# Shaping a minibinder for a RES domain protein

How can a small protein hold a surface that is oily in one place and polar in the next? The site on this target, a RES domain-containing protein from Bacteroidota, combines a leucine-rich helix with loops that expose charges and backbone hydrogen-bonding groups. A partner has to cover the hydrocarbon while compensating any polar group it cuts off from water.

Target sequence: MDVFRIVQQEIRTRDLSGTGAFKVGGRWNSRGVYMLYTSGNSSLALLENLVHFDRFSVPDKLFLMTLELSDKAPLLLIKDTDYPDHWLQTDQTANRRLGDGWMHANRHLGIRVRSAVNPTDYNYLLNPLFAGFAELVTIKKVTALDLDNRLKGA

Starting binder, with two helices joined by a long loop: SFTERDERQIAAALRAARRRRAENNGGPSGPFPFGFDDDDDDDSSSPSFSSDDEFIEWAIAIMREFFS

Co-folded model of the target and the binder:
């Protein structure tokens, strides 16, 4: 199956380490926990980035990574009853505890969670430390998006 | 393809995200690990928008081209 990730620098289009999440944390991981955030479709991947742009400083290029997950990749699909009660709110403590637990248990290549931005769609939280990660996750292609032409009027 | 209904859904999601940002005292809404790098900003100056509506129209145009 394909999952999608956008990065802002070409050099990062080969980086599947989850180091960005390790450095700053996210909705589902504490600082110091590796996690690679991907989306179940390319439109969601772009939307997840666009909602976080500062209107005073937007990038002029994006790079869409298409990642192929092996059919053998073990995935945990989080049931609606297993989300923390306030997982959509600003306090991420319960979310991060749960996500850190998934990575620490190290039983799955990835975890499927609903997107907080568009809850009818899913994000896939990959564990870069999962045994056989390099065999289970393939960079299928990289597509450059030039945003400069949009700023000059379409 | 990309429809007017899809554009309205995207605009609603963008407005909701920006309302959450305003509720967090106008700062960034915290860490964003979806490939966004917060701690390394030595790039050249990026374009800016004078209003949230202008930014949202631009974001919809980007989504439309990407998925047309």
């Amino acid at each position: 199956m394909d999952v999608f990730r956008i990065v802002q620098q070409e050099i990062r289009t080969r980086d599947l380490s989850g180091t960005g999440a390790f450095k700053v944390g996210g909705r589902w991981n504490s600082r110091g926990v590796y996690m690679l955030y991907t989306s179940g479709n390319s439109s969601l991947a772009l939307l997840e980035n666009l909602v976080h742009f500062d209107r005073f400083s937007v990038p002029d290029k994006l790079f869409l990574m298409t990642l192929e997950l092996s059919d053998k990749a073990p995935l945990l699909l989080i049931k609606d009853t297993d989300y923390p009660d306030h997982w959509l709110q600003t306090d991420q403590t319960a979310n991060r505890r749960l996500g850190d637990g998934w990575m620490h248990a190290n039983r799955h290549l990835g975890i499927r969670v609903r997107s907080a931005v568009n809850p009818t769609d899913y994000n896939y939280l990959l564990n870069p430390l999962f045994a056989g990660f390099a065999e289970l996750v393939t960079i299928k292609k990289v597509t450059a998006l030039d945003l400069d032409n949009r700023l000059k009027g379409a | 393809s990309f429809t007017e209904r899809d554009e309205r859904q995207i605009a609603a999601a963008l407005r909701a995200a920006r309302r959450r940002r305003a509720e967090n005292n106008g700062g960034p809404s915290g860490p964003f690990p979806f490939g966004f790098d917060d701690d390394d900003d030595d790039d050249s100056s990026s374009p800016s928008f004078s209003s949230d509506d202008e930014f949202i129209e631009w974001a919809i145009a980007i989504m439309r081209e990407f998925f047309s």

The structures and changes in binding described here are all computational predictions, not measured results. Each mutant is compared with the template, the best design so far. Swapped residues belong to the binder, and the residues they touch belong to the target.

## Histidine in place of Phe66

Q: Phe66, in the second helix, rests against Leu46, Leu64 and Leu145. How does a smaller, more polar ring fare?

A: The mutant scores about level with the template, which stays. His66 keeps only Leu145 of those partners but hydrogen-bonds to the backbone of Asp146, which may offset the lost packing.

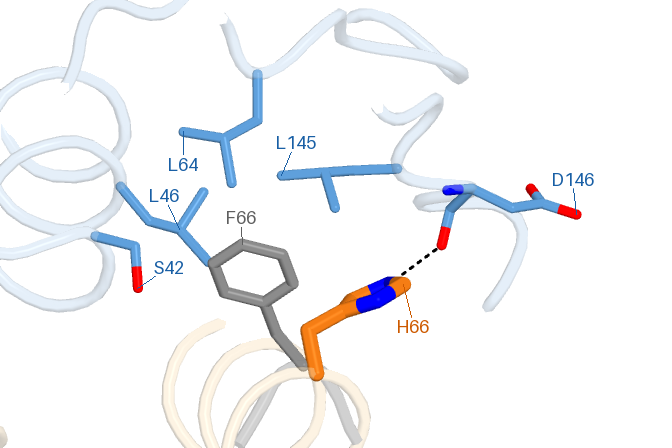
Histidine (orange) in place of Phe66 (gray), with the target's Leu46, Leu64, Leu145 and Asp146 in blue. In every panel, a dashed line is a polar contact in that particular model; some don't hold up in repeat predictions, and the text doesn't count them.

## Methionine in place of Phe67

Q: Phe67, near the end of the same helix, lies against Ser42 and Ser43. What does a flexible thioether do here?

A: It is predicted to boost binding greatly, and this mutant becomes the template. Met67 touches only Ser43, which the binder's Phe66 now reaches too. A pliable chain may suit these small polar residues better than a rigid ring, though the contacts hardly explain so large a gain.

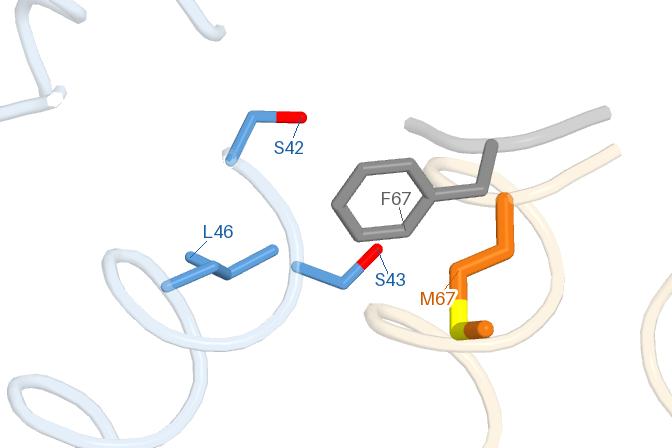
Methionine in place of Phe67, beside the target's Ser42, Ser43 and Leu46.

## Alanine in place of Pro47, leucine in place of Phe66

Q: Pro47, in the loop, touches Val58, while Phe66 spans Ser42, Ser43, Leu46, Leu64 and Leu145. What follows from these two swaps together?

A: The pair is predicted to weaken binding and is set aside. Ala47 gains a backbone hydrogen bond with Val58, while Leu66 loses Ser43 and Leu64. The shorter reach of leucine could be the cost, but neither swap is tested alone.

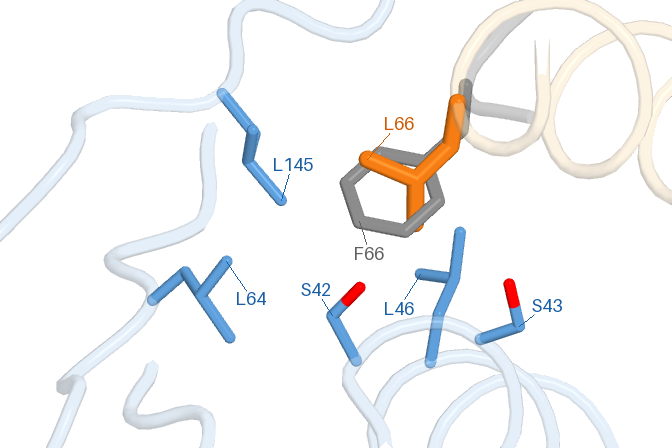
Leucine in place of Phe66, with the target's Ser43, Leu46, Leu64 and Leu145.

## Tryptophan in place of Phe49

Q: The loop's Phe49 lies against Arg55 and Val58, and its backbone hydrogen-bonds to Arg55. How does a larger ring compare?

A: The calculation strongly disfavors it, so Phe49 stays. Trp49 still touches Arg55 and bonds to the backbone of Phe53, but the hydrogen bonds to Arg55 and the packing on Val58 are gone. The indole probably cannot sit where the phenyl ring does.

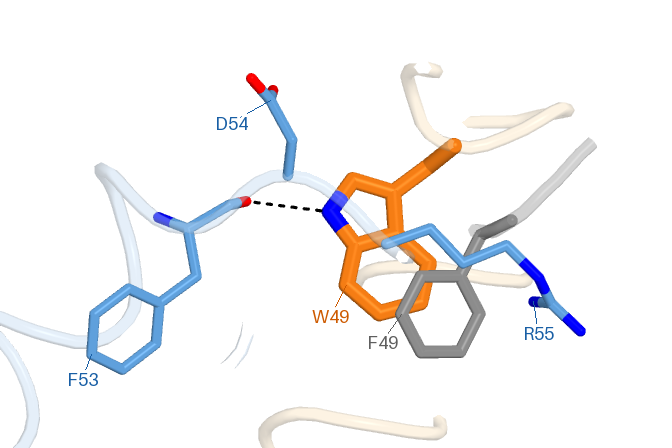
Tryptophan in place of Phe49 near the target's Phe53 and Arg55, with the old binder laid onto the new pose.

## Glutamate in place of Ser50

Q: Ser50, in the loop, only grazes Arg55. What happens with a negative charge beside that arginine?

A: Predicted binding is essentially unchanged, and the template stands. Glu50 hydrogen-bonds to Arg55 through its backbone but forms no salt bridge. Opposite charges can be neighbors without pairing.

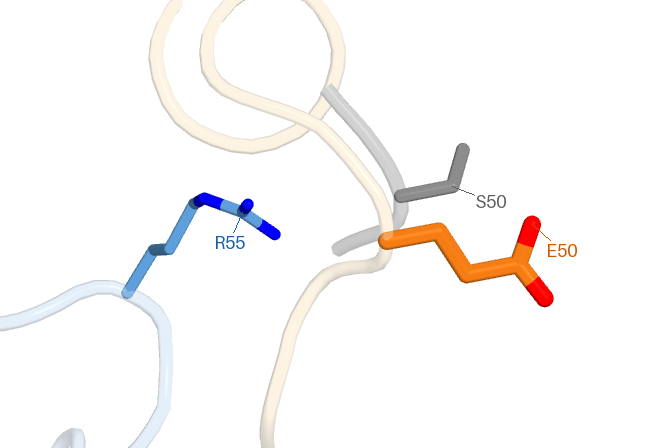
Glutamate in place of Ser50, next to the target's Arg55.

## Alanine in place of Arg18, isoleucine in place of Ala59

Q: Arg18, in the first helix, hydrogen-bonds to the backbone of Phe53, and Ala59, in the second, just brushes Leu50. What comes of shrinking one and enlarging the other?

A: This mutant scores far below the template and is dropped. The calculation cannot place it reliably on the target, so its contacts are unknown. A missing arginine bond or crowding near Leu50 could each be responsible.

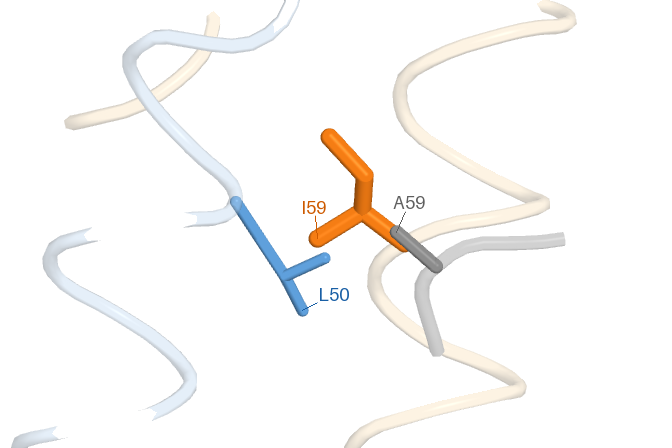
Isoleucine in place of Ala59, near the target's Leu50.

## Leucine in place of Pro47

Q: Pro47 touches Val58. What does a leucine do here as the only swap?

A: The mutant is predicted to bind more tightly and becomes the template. Unlike proline, leucine has a backbone NH to donate, and Leu47 forms a backbone hydrogen bond with Val58. Alanine makes that bond too, but leucine also packs against Asp60 and Asp148, so the gain plausibly combines the bond with greater reach.

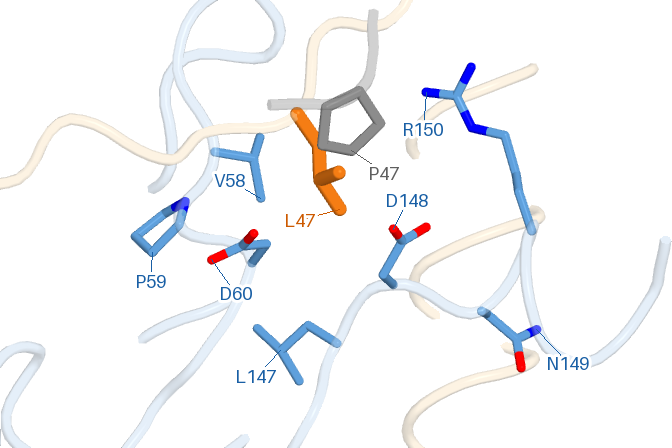
Leucine in place of Pro47, among the target's Val58, Asp60, Leu147 and Asp148.

## Leucine in place of Phe49

Q: In this template, Phe49 rests on Val58 and bonds to Arg55 through its backbone. How does an aliphatic side chain compare?

A: Leucine is predicted to diminish binding sharply and is not kept. The backbone bonds to Arg55 survive, yet the contact with Val58 disappears, as it does with tryptophan. This suggests that the fit of the phenyl ring matters in its own right.

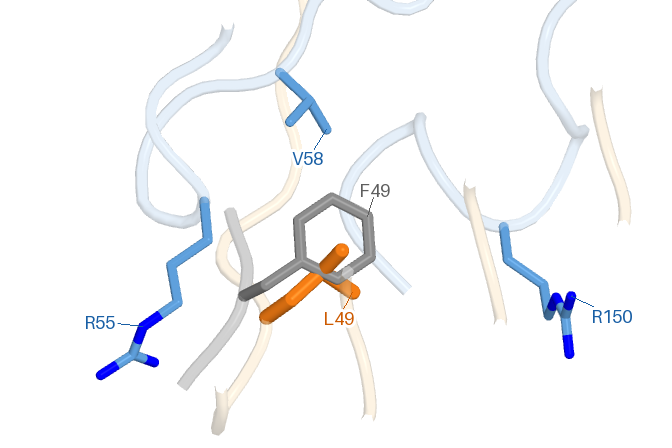
Leucine in place of Phe49, with the target's Arg55, Val58 and Arg150.

## Isoleucine in place of Gln9, alanine in place of Gly35

Q: Gln9, in the first helix, has no lasting partner, and the loop's Gly35 skims the stretch from Arg5 to Gln8. What does more hydrocarbon at both positions bring?

A: The pair is predicted to strengthen binding, and both swaps enter the template. Ile9 packs against Asn118 and Ala35 against Gln8. Each may bury a little more surface, and alanine may also stiffen the loop, but their shares cannot be separated.

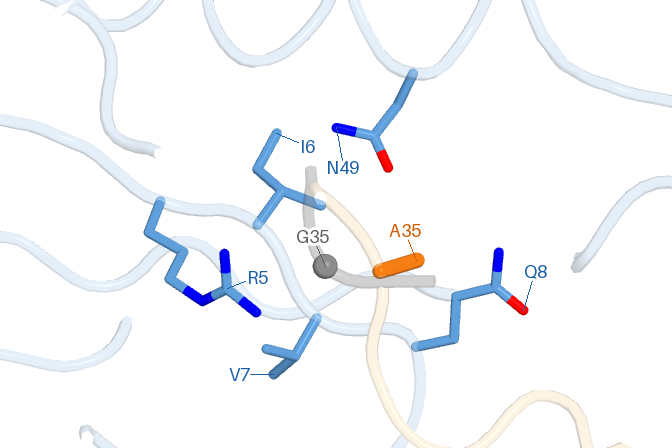
Alanine in place of Gly35, beside the target's Arg5, Val7 and Gln8.

## Alanine in place of Gly30

Q: Gly30, another loop glycine, makes glancing contact with His52. What does a methyl group change?

A: The calculation has no real preference, so glycine remains. Ala30 merely grazes Gln92, apparently burying too little to matter.

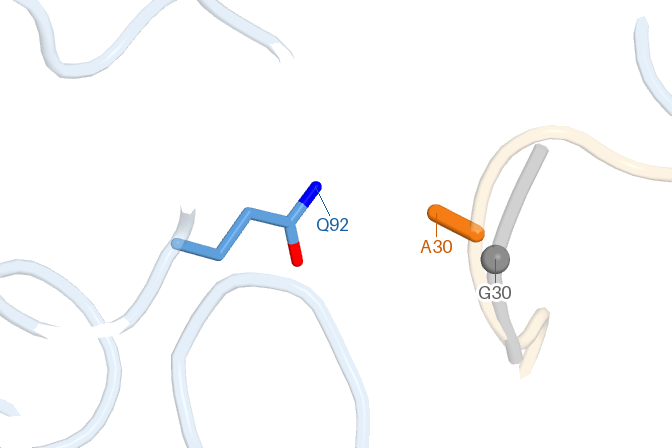
Alanine in place of Gly30, near the target's Gln92.

## Valine in place of Ser29

Q: The loop's Ser29 has no consistent contact with the target. How does a branched, nonpolar residue fare?

A: It scores much like the template and is not adopted. Val29 only brushes Thr90, and a nonpolar group presumably earns little unless it is buried.

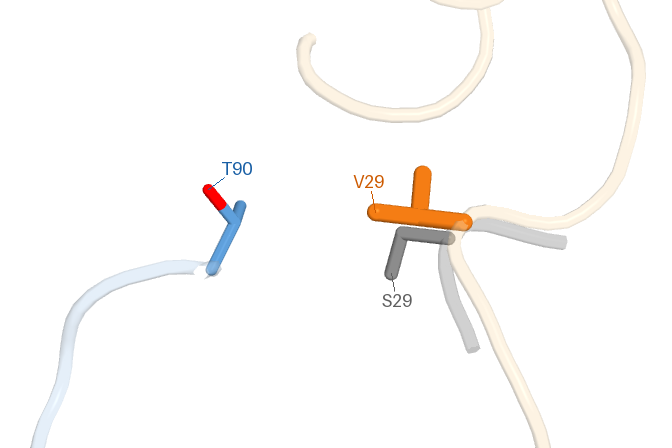
Valine in place of Ser29, near the target's Thr90.

## Valine in place of Ile9, alanine in place of Arg20

Q: In the first helix, Ile9 touches Asn118, and Arg20 lies at the fringe of Leu88, Gln89 and Thr90. What if both are shortened?

A: Predicted binding holds about steady, and the template is retained. Val9 still reaches Asn118, while Ala20 has no regular partner. The trimmed atoms seem to contribute little, unless the two effects cancel.

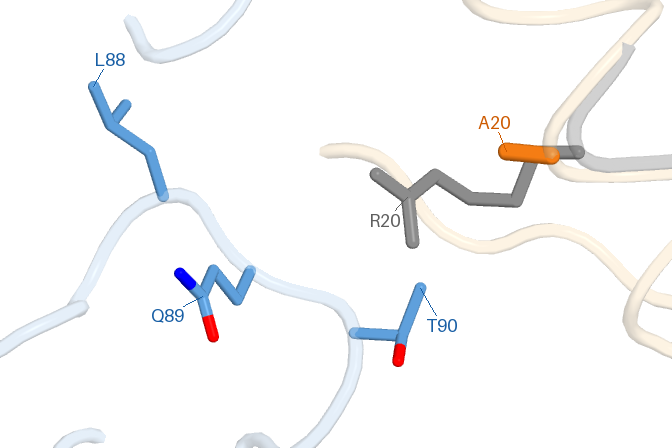
Alanine in place of Arg20, with the target's Leu88, Gln89 and Thr90.

## Arginine in place of Pro28

Q: Pro28, in the loop, sits against His52. What does a long, charged side chain do there?

A: The swap is neither favored nor disfavored by the calculation, and proline stays. Arg28 finds no stable partner, which suggests that the proline's contact with His52 is dispensable.

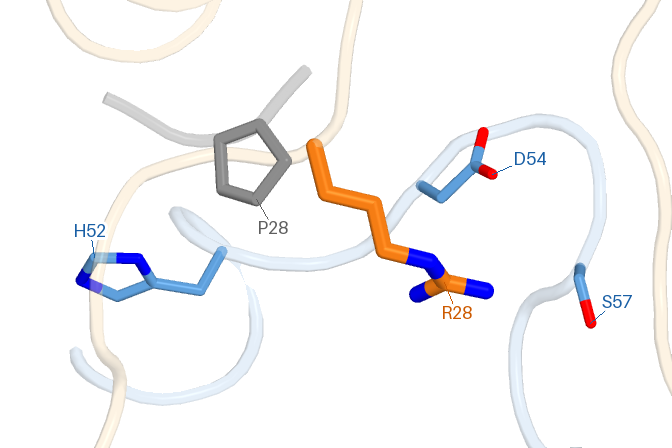
Arginine in place of Pro28, near the target's His52, Asp54 and Ser57.

## Glutamate in place of Arg18, tryptophan in place of Met63

Q: Arg18 now bonds to the backbone of Val51 and Phe53. Met63, in the second helix, nestles among Ser43, Leu46, Leu47 and Leu50. How does a charge reversal combined with a bulky ring fare?

A: The mutant is strongly disfavored by the calculation and is discarded, with no dependable bound structure. Glutamate cannot donate hydrogen bonds to backbone carbonyls, and tryptophan may overfill the space among the leucines. Both mutants lacking Arg18 score poorly, but each has a second swap, so its role remains an inference.

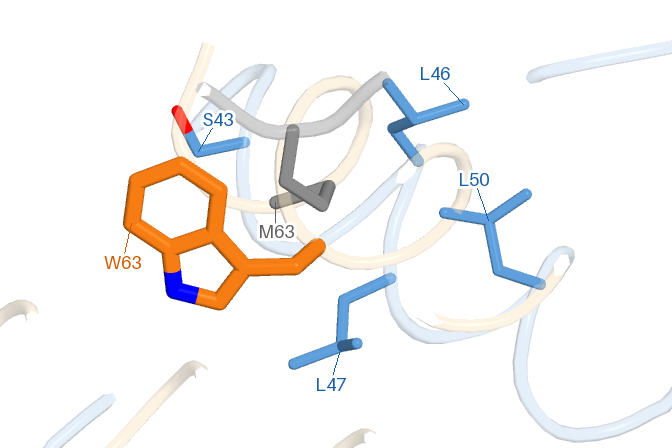
Tryptophan in place of Met63 by the target's Ser43, Leu46, Leu47 and Leu50, with the mutant laid onto the earlier design's pose.

## Aspartate in place of Ser48

Q: The loop's Ser48 touches Phe56 and hydrogen-bonds to its backbone. What happens when a carboxylate replaces the hydroxyl?

A: The prediction hardly moves, and serine is kept. Asp48 still touches Phe56 without the hydrogen bond, so that bond may be worth little more than one to water.

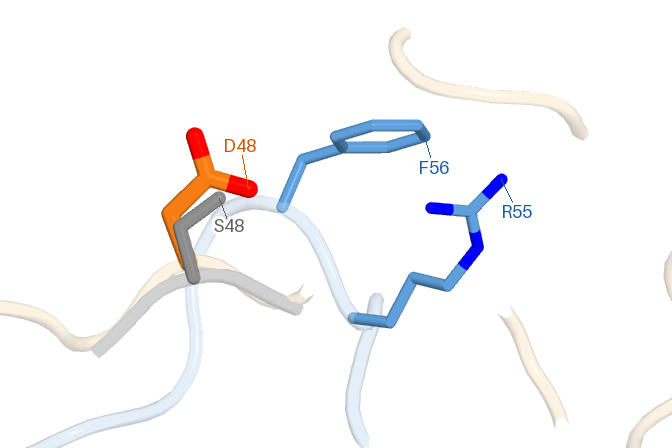
Aspartate in place of Ser48, beside the target's Arg55 and Phe56.

## Leucine in place of Ile62

Q: Ile62, in the second helix, contacts Leu147 and Asn149. What is the effect of moving its branch point?

A: The two isomers score about alike, leaving the template as it is. Leu62 keeps Leu147 and trades Asn149 for Leu46 and Leu50. This oily area appears to accept either shape.

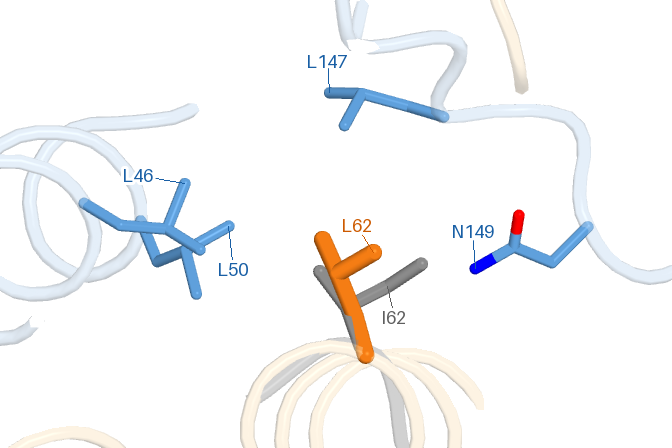
Leucine in place of Ile62, with the target's Leu46, Leu50, Leu147 and Asn149.

## Serine in place of Phe49

Q: Phe49 packs against Val58 while its backbone holds Arg55. What does a small polar residue do instead?

A: This mutant is predicted to bind far more weakly and is not carried forward. Ser49 makes no lasting contact, the binder shifts on the target, and the binder's Arg18 loses its bonds to Val51 and Phe53. The ring probably helps to position more than its own stretch of loop.

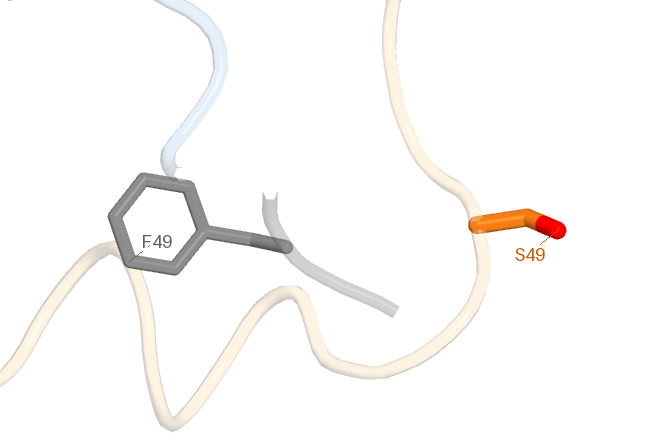
Serine in place of Phe49, with the old binder laid onto the new pose and no target residue near enough to draw.

## Methionine in place of Leu14, glutamine in place of Pro28

Q: Leu14, in the first helix, covers Leu50 and Val51, and Pro28 touches His52. How do two more flexible residues compare?

A: No clear change in binding is predicted, so neither is taken up. Met14 covers the same pair, apparently a fair nonpolar substitute. Gln28 only skims His52, again suggesting that little depends on this position.

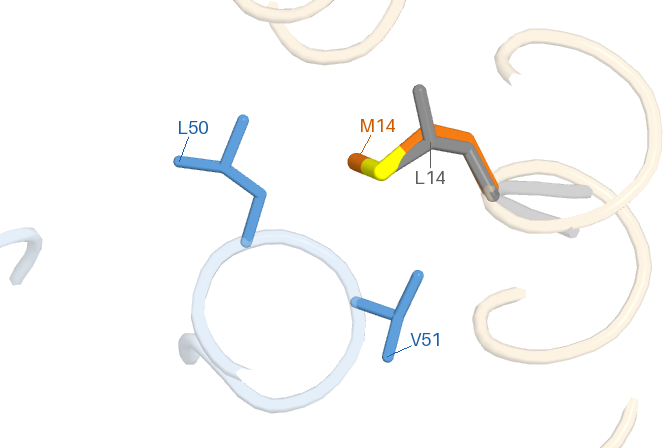
Methionine in place of Leu14, against the target's Leu50 and Val51.

## Tyrosine in place of Phe32

Q: The loop's Phe32 lies against Glu48, Asn49 and His52. What does a hydroxyl add in these polar surroundings?

A: The mutant scores on a par with the template, which is unchanged. Tyr32 hydrogen-bonds to the side chain and backbone of Glu48 but loses Asn49. The new bonds may only repay the cost of stripping water from these groups.

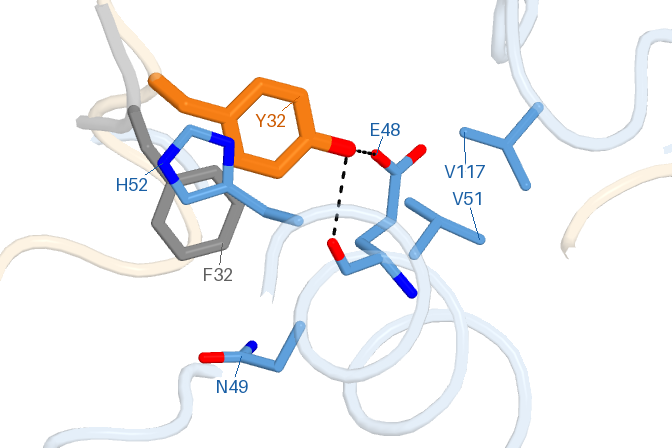
Tyrosine in place of Phe32, with the target's Glu48, Asn49 and His52.

## The best design and what the target wants

The best design carries isoleucine in place of Gln9, alanine in place of Gly35, leucine in place of Pro47 and methionine in place of Phe67. It scores far above the starting binder, and its interface is modelled with confidence.

Final sequence: SFTERDERIIAAALRAARRRRAENNGGPSGPFPFAFDDDDDDDSSSLSFSSDDEFIEWAIAIMREFMS

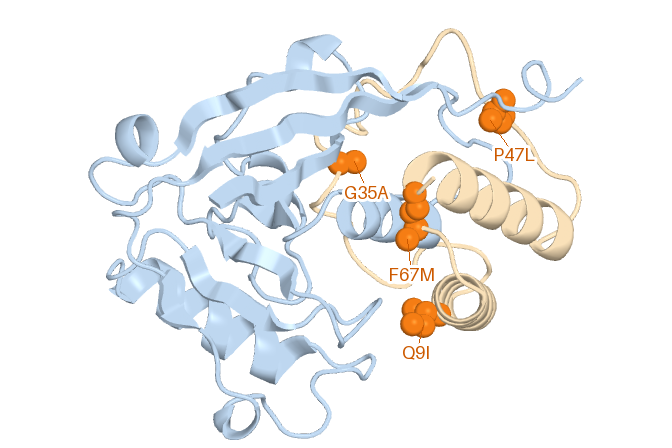
The whole final complex, with the target pale blue, the binder pale orange and the side chains that differ from the start as orange spheres.

The predictions favor nonpolar cover for the target's Leu46, Leu47, Leu50, Val51 and Leu147, supplied by the binder's Leu14, Trp58, Ile62, Met63 and Phe66. Similar side chains are tolerated at binder positions 14 and 62, and histidine at 66. At 67, methionine is much preferred to phenylalanine.

Along the target's loop from Arg55 to Val58, they favor backbone hydrogen bonds supported by well-fitted side chains: leucine at binder position 47 and, above all, phenylalanine at 49. The binder's Arg18 appears worth keeping for its bonds to the target's backbone. Its Phe32, Pro33 and Phe34 cover the region around the target's Tyr37 and Glu48, and modest nonpolar residues at binder positions 9 and 35 are favored as a pair.

The predictions argue against tryptophan, leucine or serine at binder position 49, and against removing Arg18 while adding bulk at 59 or 63. They offer little reward for the swaps tried at peripheral binder positions 28 to 30, or for charges that find no partner.